Side-chain swaps in a nanobody against a Rhizobium TetR/AcrR family transcriptional regulator

Target sequence: MTEQSPKYVSTDTRRREIAAAVRALIVEKGIDGLRTRDVAARVGINIATLHYHVPSKEALLGLVMDTLQEEFIEQGQRVNQIALDPLGRLKLEIAEYKSLLVHKPDLLPLIEEIGKRARLDPLLEPKVRAMRINWHRRFVTILEEGRAAGQFRSTLDPEAGAHIVIGALVSFQYKPRHLLSLFDSVAEELIRSFTAAPI

Starting nanobody (both chains are numbered sequentially): QVQLVESGGGSVQAGGSLRLSCAASGYTSNDGYMAWFRQAPGKGDERVAVINTADGRTNYADSVKGRFTISQDNAKNTVYLQMNSLKPEDTALYYCASLNFLSEFEYEINWGQGTQVTVSS

Predicted structure:
């Protein structure tokens, strides 16, 4: 058991500060322009302290992925504590993706760029895969529970349904911005395709 | 912006009752949830009760079922927690939360400051 101390709290805070600086520098300069010295300067720490935490560019990208995953899990936990029913939870997951598209336009491209590098990187690939699997699993769970509760049609395949939802949501990453006005109508069509038939 | 203000906390003997209020002001929505949480000393947060503000469906933590009742008064934009048969382990900071759909796929979460409930033996 490690000693309870300011060092532990400082270390986690420092990880998140480093990740935020890396995200900002990638937006400004691209992944290829990312340098550890610029990260250290942005955070206000010396290079030795940075190297202790993150010894390479790939480790910096891995830290970004780790902290993003932590943020997504924390947000999902807060929402799930308040939502009562699977349909409400589905709407909230869709709303969360819409919020990323609308309010954090740099984030999804950043994740995509890291994902491209991850295909051949044994440090990054498992982190990108885990994020993708966890997101998919959240939809599978919602659809399974909604089918069991009668909120979604009894013929729904939750695995296939999750792929359909994610595919439709991700497609908005590649549309011209003025077509974001279609988001709600596309999401409504998805929900109608999953719900029980009218009585 | 929704603002949530709790009231009705205080000290009571075991077996007693209290009624907490959570008044919402600012933007109001007919589609969402209101919930009561509590944080006891040295423990994490517990969702005590929740109500769907559109249809009135409720859910309770097992620890309070049969003793606590959540209700709403839409005319006053207020949610209540009636707490009966109080036990010393119910001692906590009680706070409310709202989750409001601003549109079908947009939402906002707001948290109150909380009101202290102390139950003595």
């Amino acid at each position: 058991m490690t000693e309870q101390s300011p060092k532990y709290v400082s270390t986690d805070t420092r990880r998140r500060e480093i990740a935020a600086a890396v995200r900002a520098l990638i937006v400004e300069k691209g992944i290829d322009g990312l340098r550890t010295r610029d990260v250290a300067a942005r955070v206000g720490i010396n290079i030795a302290t940075l190297h202790y935490h993150v010894p390479s560019k790939e480790a910096l990208l891995g830290l970004v992925m780790d902290t993003l995953q932590e943020e997504f899990i924390e947000q999902g936990q807060r929402v799930n504590q308040i939502a009562l029913d699977p349909l409400g939870r589905l709407k909230l997951e869709i709303a969360e993706y819409k919020s990323l598209l609308v309010h954090k336009p740099d984030l999804l491209p950043l994740i995509e760029e890291i994902g491209k590098r991850a295909r051949l990187d044994p440090l990054l690939e498992p982190k990108v895969r885990a994020m993708r699997i966890n997101w998919h699993r959240r939809f599978v769970t919602i659809l399974e529970e909604g089918r069991a509760a009668g909120q979604f049609r009894s013929t729904l395949d939750p695995e296939a349904g999750a792929h359909i939802v994610i595919g439709a949501l991700v497609s908005f990453q590649y549309k011209p911005r003025h077509l974001l006005s279609l988001f709600d109508s596309v999401a409504e069509e998805l929900i109608r395709s999953f719900t029980a038939a009218p009585i | 912006q929704v603002q949530l203000v709790e009231s009705g906390g205080g000290s009571v003997q075991a077996g007693g009752s209290l009624r907490l209020s959570c008044a919402a002001s600012g933007y109001t929505s007919n589609d969402g949830y209101m919930a009561w949480f509590r944080q006891a000393p040295g423990k994490g947060d517990e969702r005590v009760a929740v109500i769907n503000t559109a249809d009135g469906r409720t859910n309770y933590a097992d620890s309070v079922k049969g003793r606590f009742t959540i209700s709403q008064d839409n005319a006053k934009n207020t949610v209540y927690l009636q707490m009966n048969s109080l036990k010393p382990e119910d001692t906590a900071l009680y706070y409310c939360a709202s989750l409001n759909f601003l549109s079908e796929f947009e939402y906002e979460i707001n948290w109150g400051q909380g009101t202290q409930v102390t139950v003595s033996s």

All structures and binding effects here are model predictions, untested by experiment.

1. The nanobody mutant R57Y/E106M ranks worse than the starting sequence. R57 in CDR2 and E106 in CDR3 originally form salt bridges with target D85 and K98, respectively. Neither neutral replacement can do so, but the mutant cannot be docked reliably, leaving the cause uncertain.

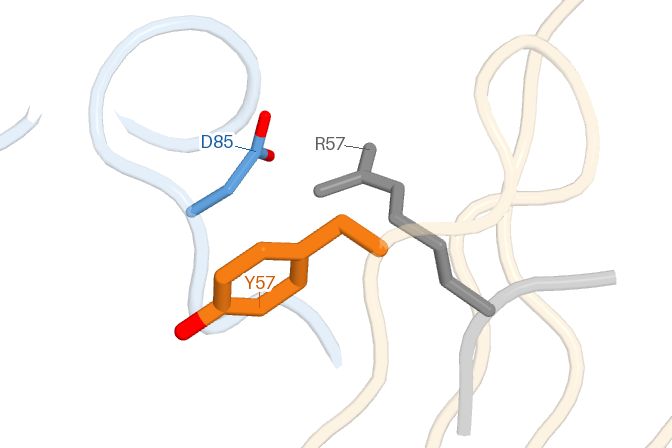
R57Y near target D85, with the old side chain gray, the new one orange and target residues blue. The close-ups each come from a single predicted structure, whose polar contacts are dashed; the description keeps to bonds found in a majority of the models.

2. D55N/E104K ranks better and becomes the parent sequence. In CDR3, E104 pairs with target K91 but lies near the like-charged target E188. K104 bridges to E188 instead, plausibly turning repulsion into attraction, while nanobody D31 takes over K91 and R57 loses its bridge. CDR2 position 55 makes no consistent contact either way.

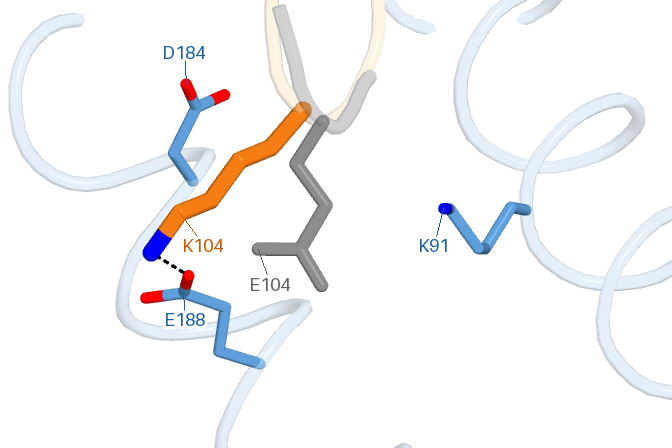
E104K with target K91, D184 and E188.

3. Predicted affinity is lower for N59L/L99W/F101W, which is set aside. Position 59 in CDR2 loses target L84, and position 99 in CDR3 loses target I82 and L92, suggesting that tryptophan fits poorly there. W101 keeps the phenylalanine's contacts with target K91 and L92 and adds A95.

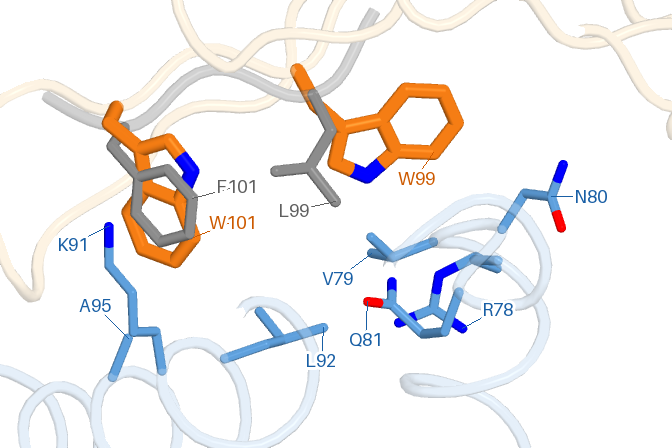
L99W and F101W near target V79, K91, L92 and A95.

4. T53I/N59S, both in CDR2, outperforms the parent sequence in silico and replaces it. Position 53 stays clear of the target, and the smaller S59 only grazes target L84, where N59 rested against it. These contacts do not explain the gain.

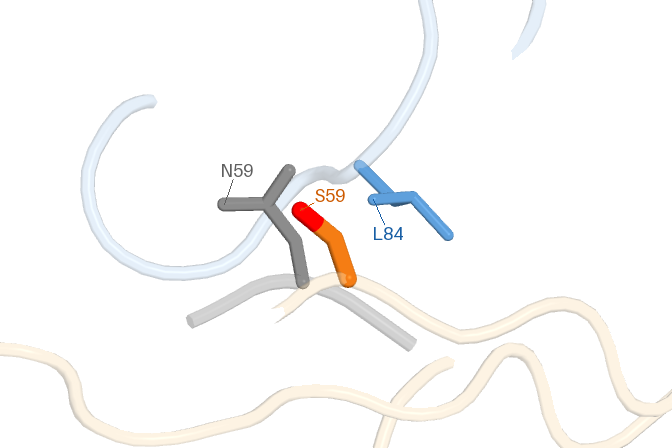
N59S beside target L84.

5. R57G/F101L/K104F brings a large predicted loss and is discarded. In the parent sequence, R57 only brushes target L84, F101 lies against target K91 and L92, and K104 pairs with target E188. Losing that charge pair or the ring at 101 could matter, but no dependable pose is available to tell.

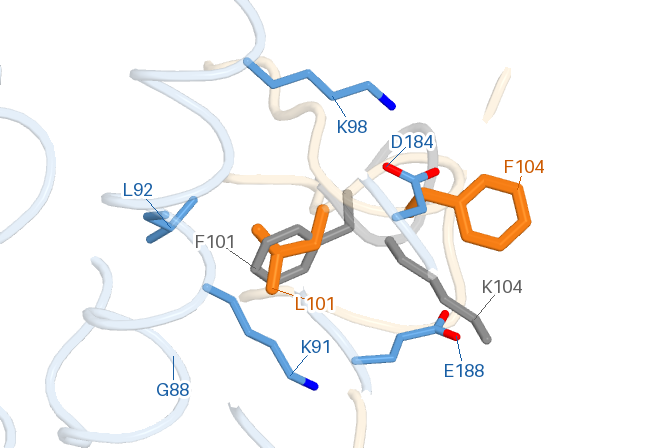
F101L and K104F near target K91, L92 and E188.

6. L99F/Y107Q ranks far worse and is not kept. Y107 in CDR3 rests against target V79, L92 and A95 while hydrogen-bonding to target Q75 and E96. Glutamine offers polar groups without the ring, and F99 adds bulk where leucine meets target I82 and L92. The mutant's placement is too uncertain to separate these effects.

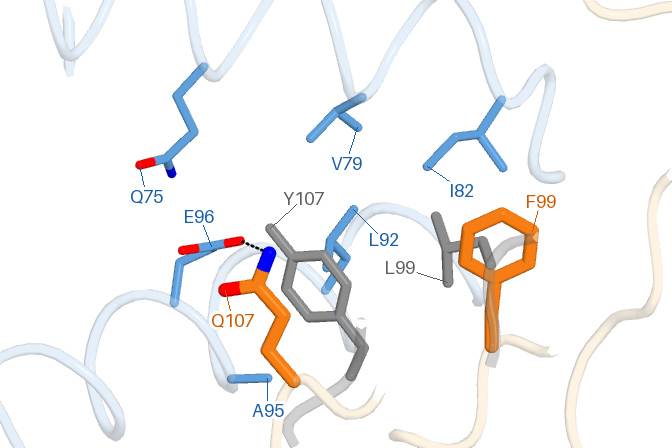
L99F and Y107Q near target Q75, I82, L92 and E96.

7. Y33F/S59R/L99F is predicted to diminish binding sharply, so the parent sequence stands. Without its hydroxyl, CDR1 residue 33 loses the hydrogen bond to target D85, along with the contact with A83. F99 retains target I82 and L92, and R59 gains a hydrogen bond to the target L84 backbone, which apparently does not compensate.

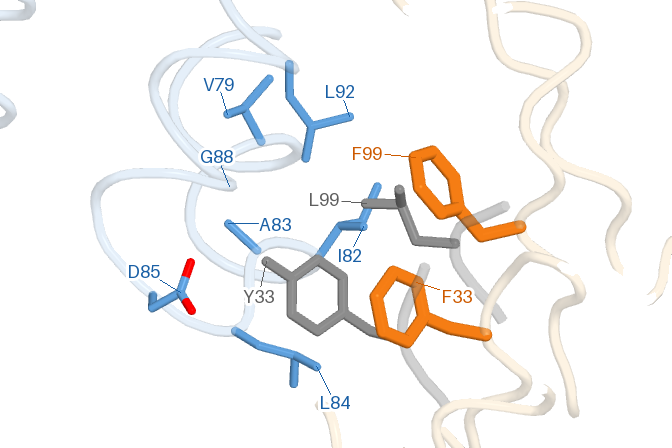
Y33F and L99F near target I82, D85 and L92.

8. Y33Q/Y107E underperforms heavily in silico and is dropped. It removes both tyrosines that combine nonpolar contact with hydrogen bonds to the target's acidic D85 and E96. Glutamate at 107 might also repel E96, although the model finds no trustworthy arrangement for this mutant.

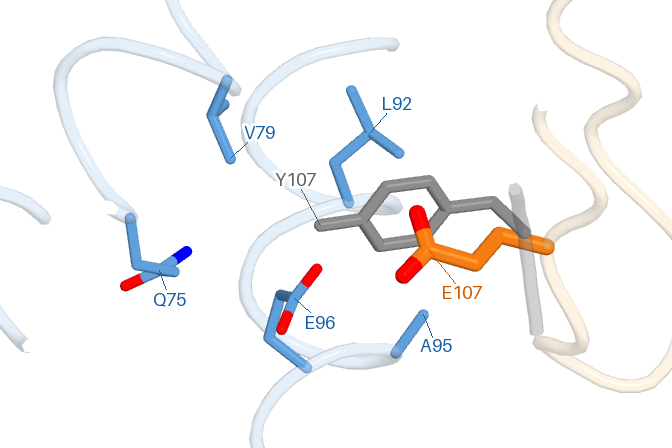
Y107E near target Q75, L92 and E96.

9. I53V/F101W ranks about level with the parent sequence, which is retained. Position 53 remains out of contact, and W101 meets target K91 and L92 just as F101 does. The larger ring seems tolerated, pointing to the other swaps as the source of mutant 3's loss.

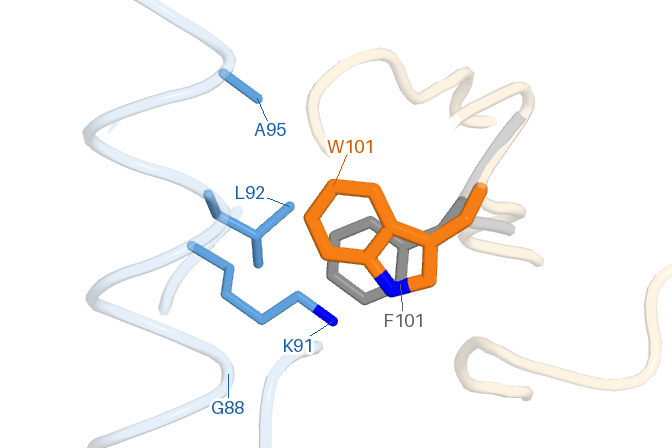
F101W with target K91 and L92.

10. Predicted affinity is far lower for D31T/F105L, which is rejected. T31 in CDR1 gives up the salt bridge to target K91. In CDR3, F105 spans target K91, I94 and A95 on one helix and D184, A187, E188 and I191 on another. Leucine gains F183 but loses K91, E188 and I191, probably filling this space less well.

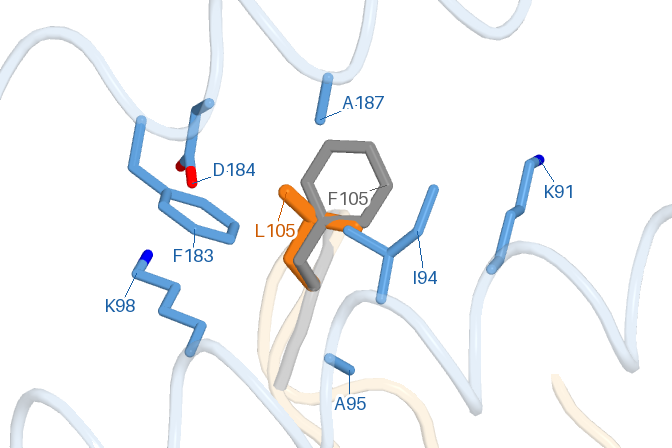
L105 replacing F105 near target I94, F183 and A187.

11. Y33R/Y107L ranks much worse and goes no further. R33 touches target I82 and L84 but lacks the tyrosine's bond to D85, despite its complementary charge. L107 keeps target L92 and A95 but loses V79 and the hydrogen bonds to Q75 and E96. A purely nonpolar side chain seems to do only part of the job.

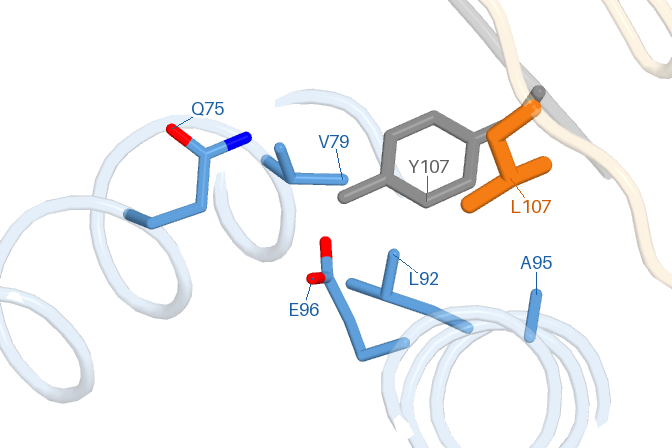
Y107L with target Q75, L92, A95 and E96.

12. N52Y/I109L gives a predicted loss, leaving the parent sequence unchanged. Y52 in CDR2 is as peripheral as the asparagine, skimming target L84. In CDR3, L109 only grazes target V79 and I82, against which I109 sits. Nanobody D31 and Y33 also lose their bonds to target K91 and D85, which may contribute.

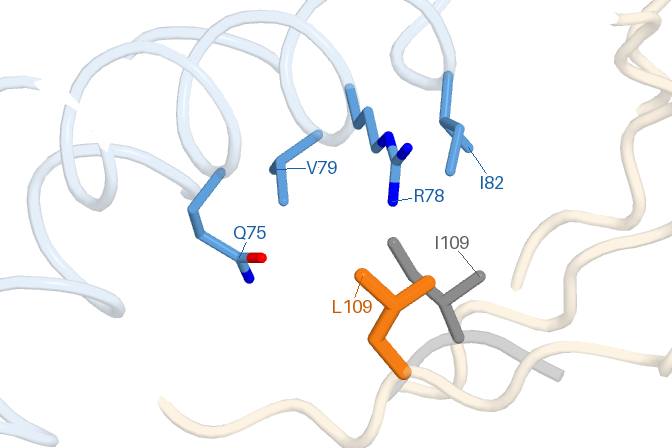
I109L near target V79 and I82.

13. Y33F/L99P is predicted to diminish binding greatly and is abandoned. F33 touches target I82 and L84 but again cannot hydrogen-bond to D85. P99 loses the leucine's contacts with target I82 and L92, and its constrained backbone may distort CDR3.

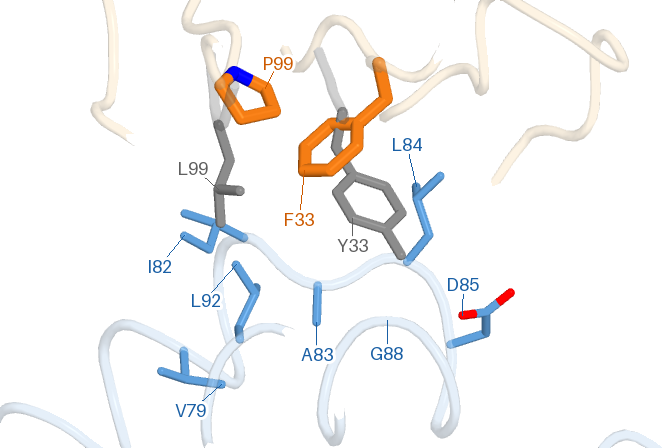
Y33F and L99P near target I82, D85 and L92.

14. S103K/E106V/I109L, all in CDR3, is predicted to boost binding and becomes the parent sequence. K103 loses the serine's faint contact with target K98, while V106 lies against that lysine in place of a salt bridge. L109 preserves contact with target V79 and I82. No swap can be credited alone, but the bridge appears dispensable, and I109L by itself is unlikely to explain mutant 12.

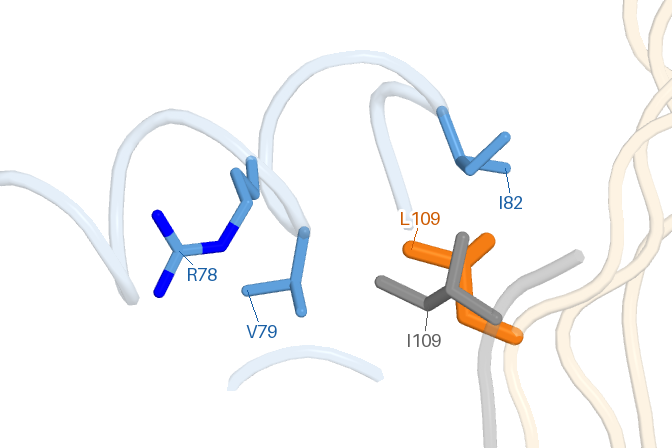
I109L with target R78, V79 and I82.

15. D31S/L109F ranks far worse and is not adopted. Serine cannot sustain the aspartate's salt bridge to target K91, and F109 keeps target I82 but loses V79. Either the missing charge or an awkwardly bulky ring could be responsible.

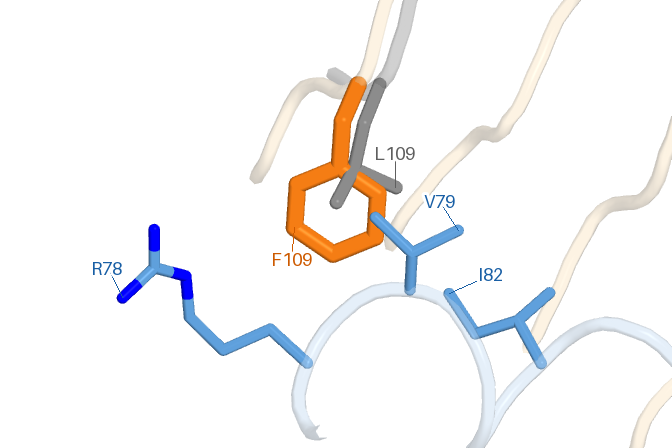
L109F near target V79 and I82.

16. Predicted affinity is higher for N100L/L102I, which is carried forward. Neither CDR3 position contacts the target consistently, before or after. Nanobody L99 gains target V79, and Y33 trades target G88 for I82 and A83, so any benefit may come indirectly through loop shape.

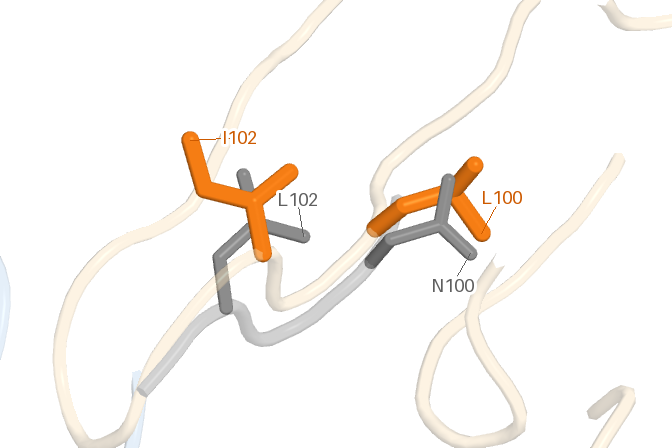
N100L and L102I, with no target residue close enough to draw.

17. D31E/V50I/F105H shows a large predicted loss and is discarded. E31 preserves the bridge to target K91, while I50 in CDR2 keeps target I82 but loses L84. The smaller, more polar H105 loses target K91, A95, E188 and I191. With the charge pair intact, suspicion falls mainly on position 105.

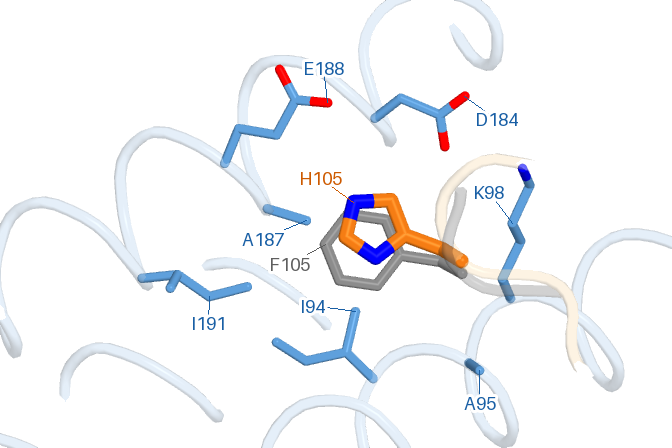
F105H near target I94, A187 and I191.

18. Y33V/F105I underperforms the parent sequence by a wide margin in silico and is not kept. V33 touches target I82 and L84 but cannot hydrogen-bond to D85. I105 gains target F183 while losing K91, A95, E188 and I191, again suggesting that an aliphatic side chain covers this site less well than phenylalanine.

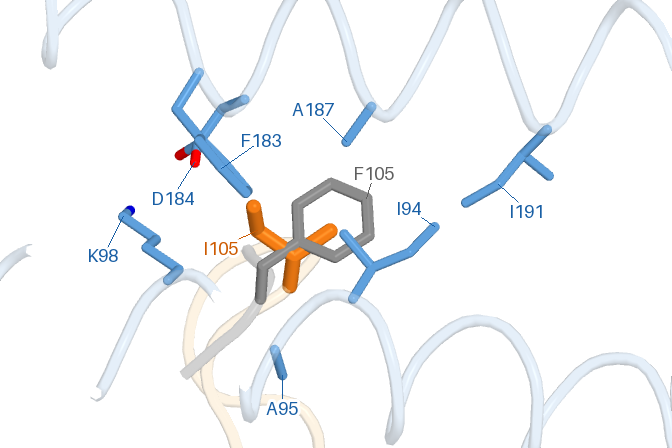
F105I near target I94, F183 and I191.

Mutant 16 is the best design overall, ranking far better than the start with a confidently predicted interface. It carries T53I, D55N, N59S, N100L, L102I, S103K, E104K, E106V and I109L.

Final nanobody: QVQLVESGGGSVQAGGSLRLSCAASGYTSNDGYMAWFRQAPGKGDERVAVINIANGRTSYADSVKGRFTISQDNAKNTVYLQMNSLKPEDTALYYCASLLFIKKFVYELNWGQGTQVTVSS

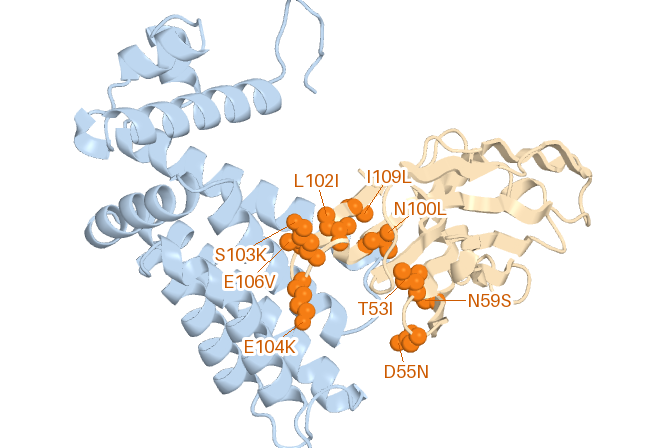
The final complex, with the target pale blue, the nanobody pale orange and side chains that differ from the start as orange spheres.

The predictions favor a binder that covers the target's nonpolar helical surface and matches the charges around it. On the nanobody, this means phenylalanine at 105, between the helices bearing target I94 and I191, and tyrosines at 33 and 107, whose rings make nonpolar contact while their hydroxyls can bond to target D85 and to Q75 and E96, respectively. Leucine suits position 99 against target V79, I82 and L92, and either phenylalanine or tryptophan suits 101. Nanobody A35, F37 and V50 also cover target I82. The favored charges are an acid at 31 for target K91 and lysine at 104 for target E188, whereas valine suffices at 106.

The predictions disfavor shrinking F105, replacing either tyrosine, putting a large ring or proline at 99, and removing the charge at 31. Every mutant combines swaps, so these preferences are inferred from recurring patterns rather than isolated effects.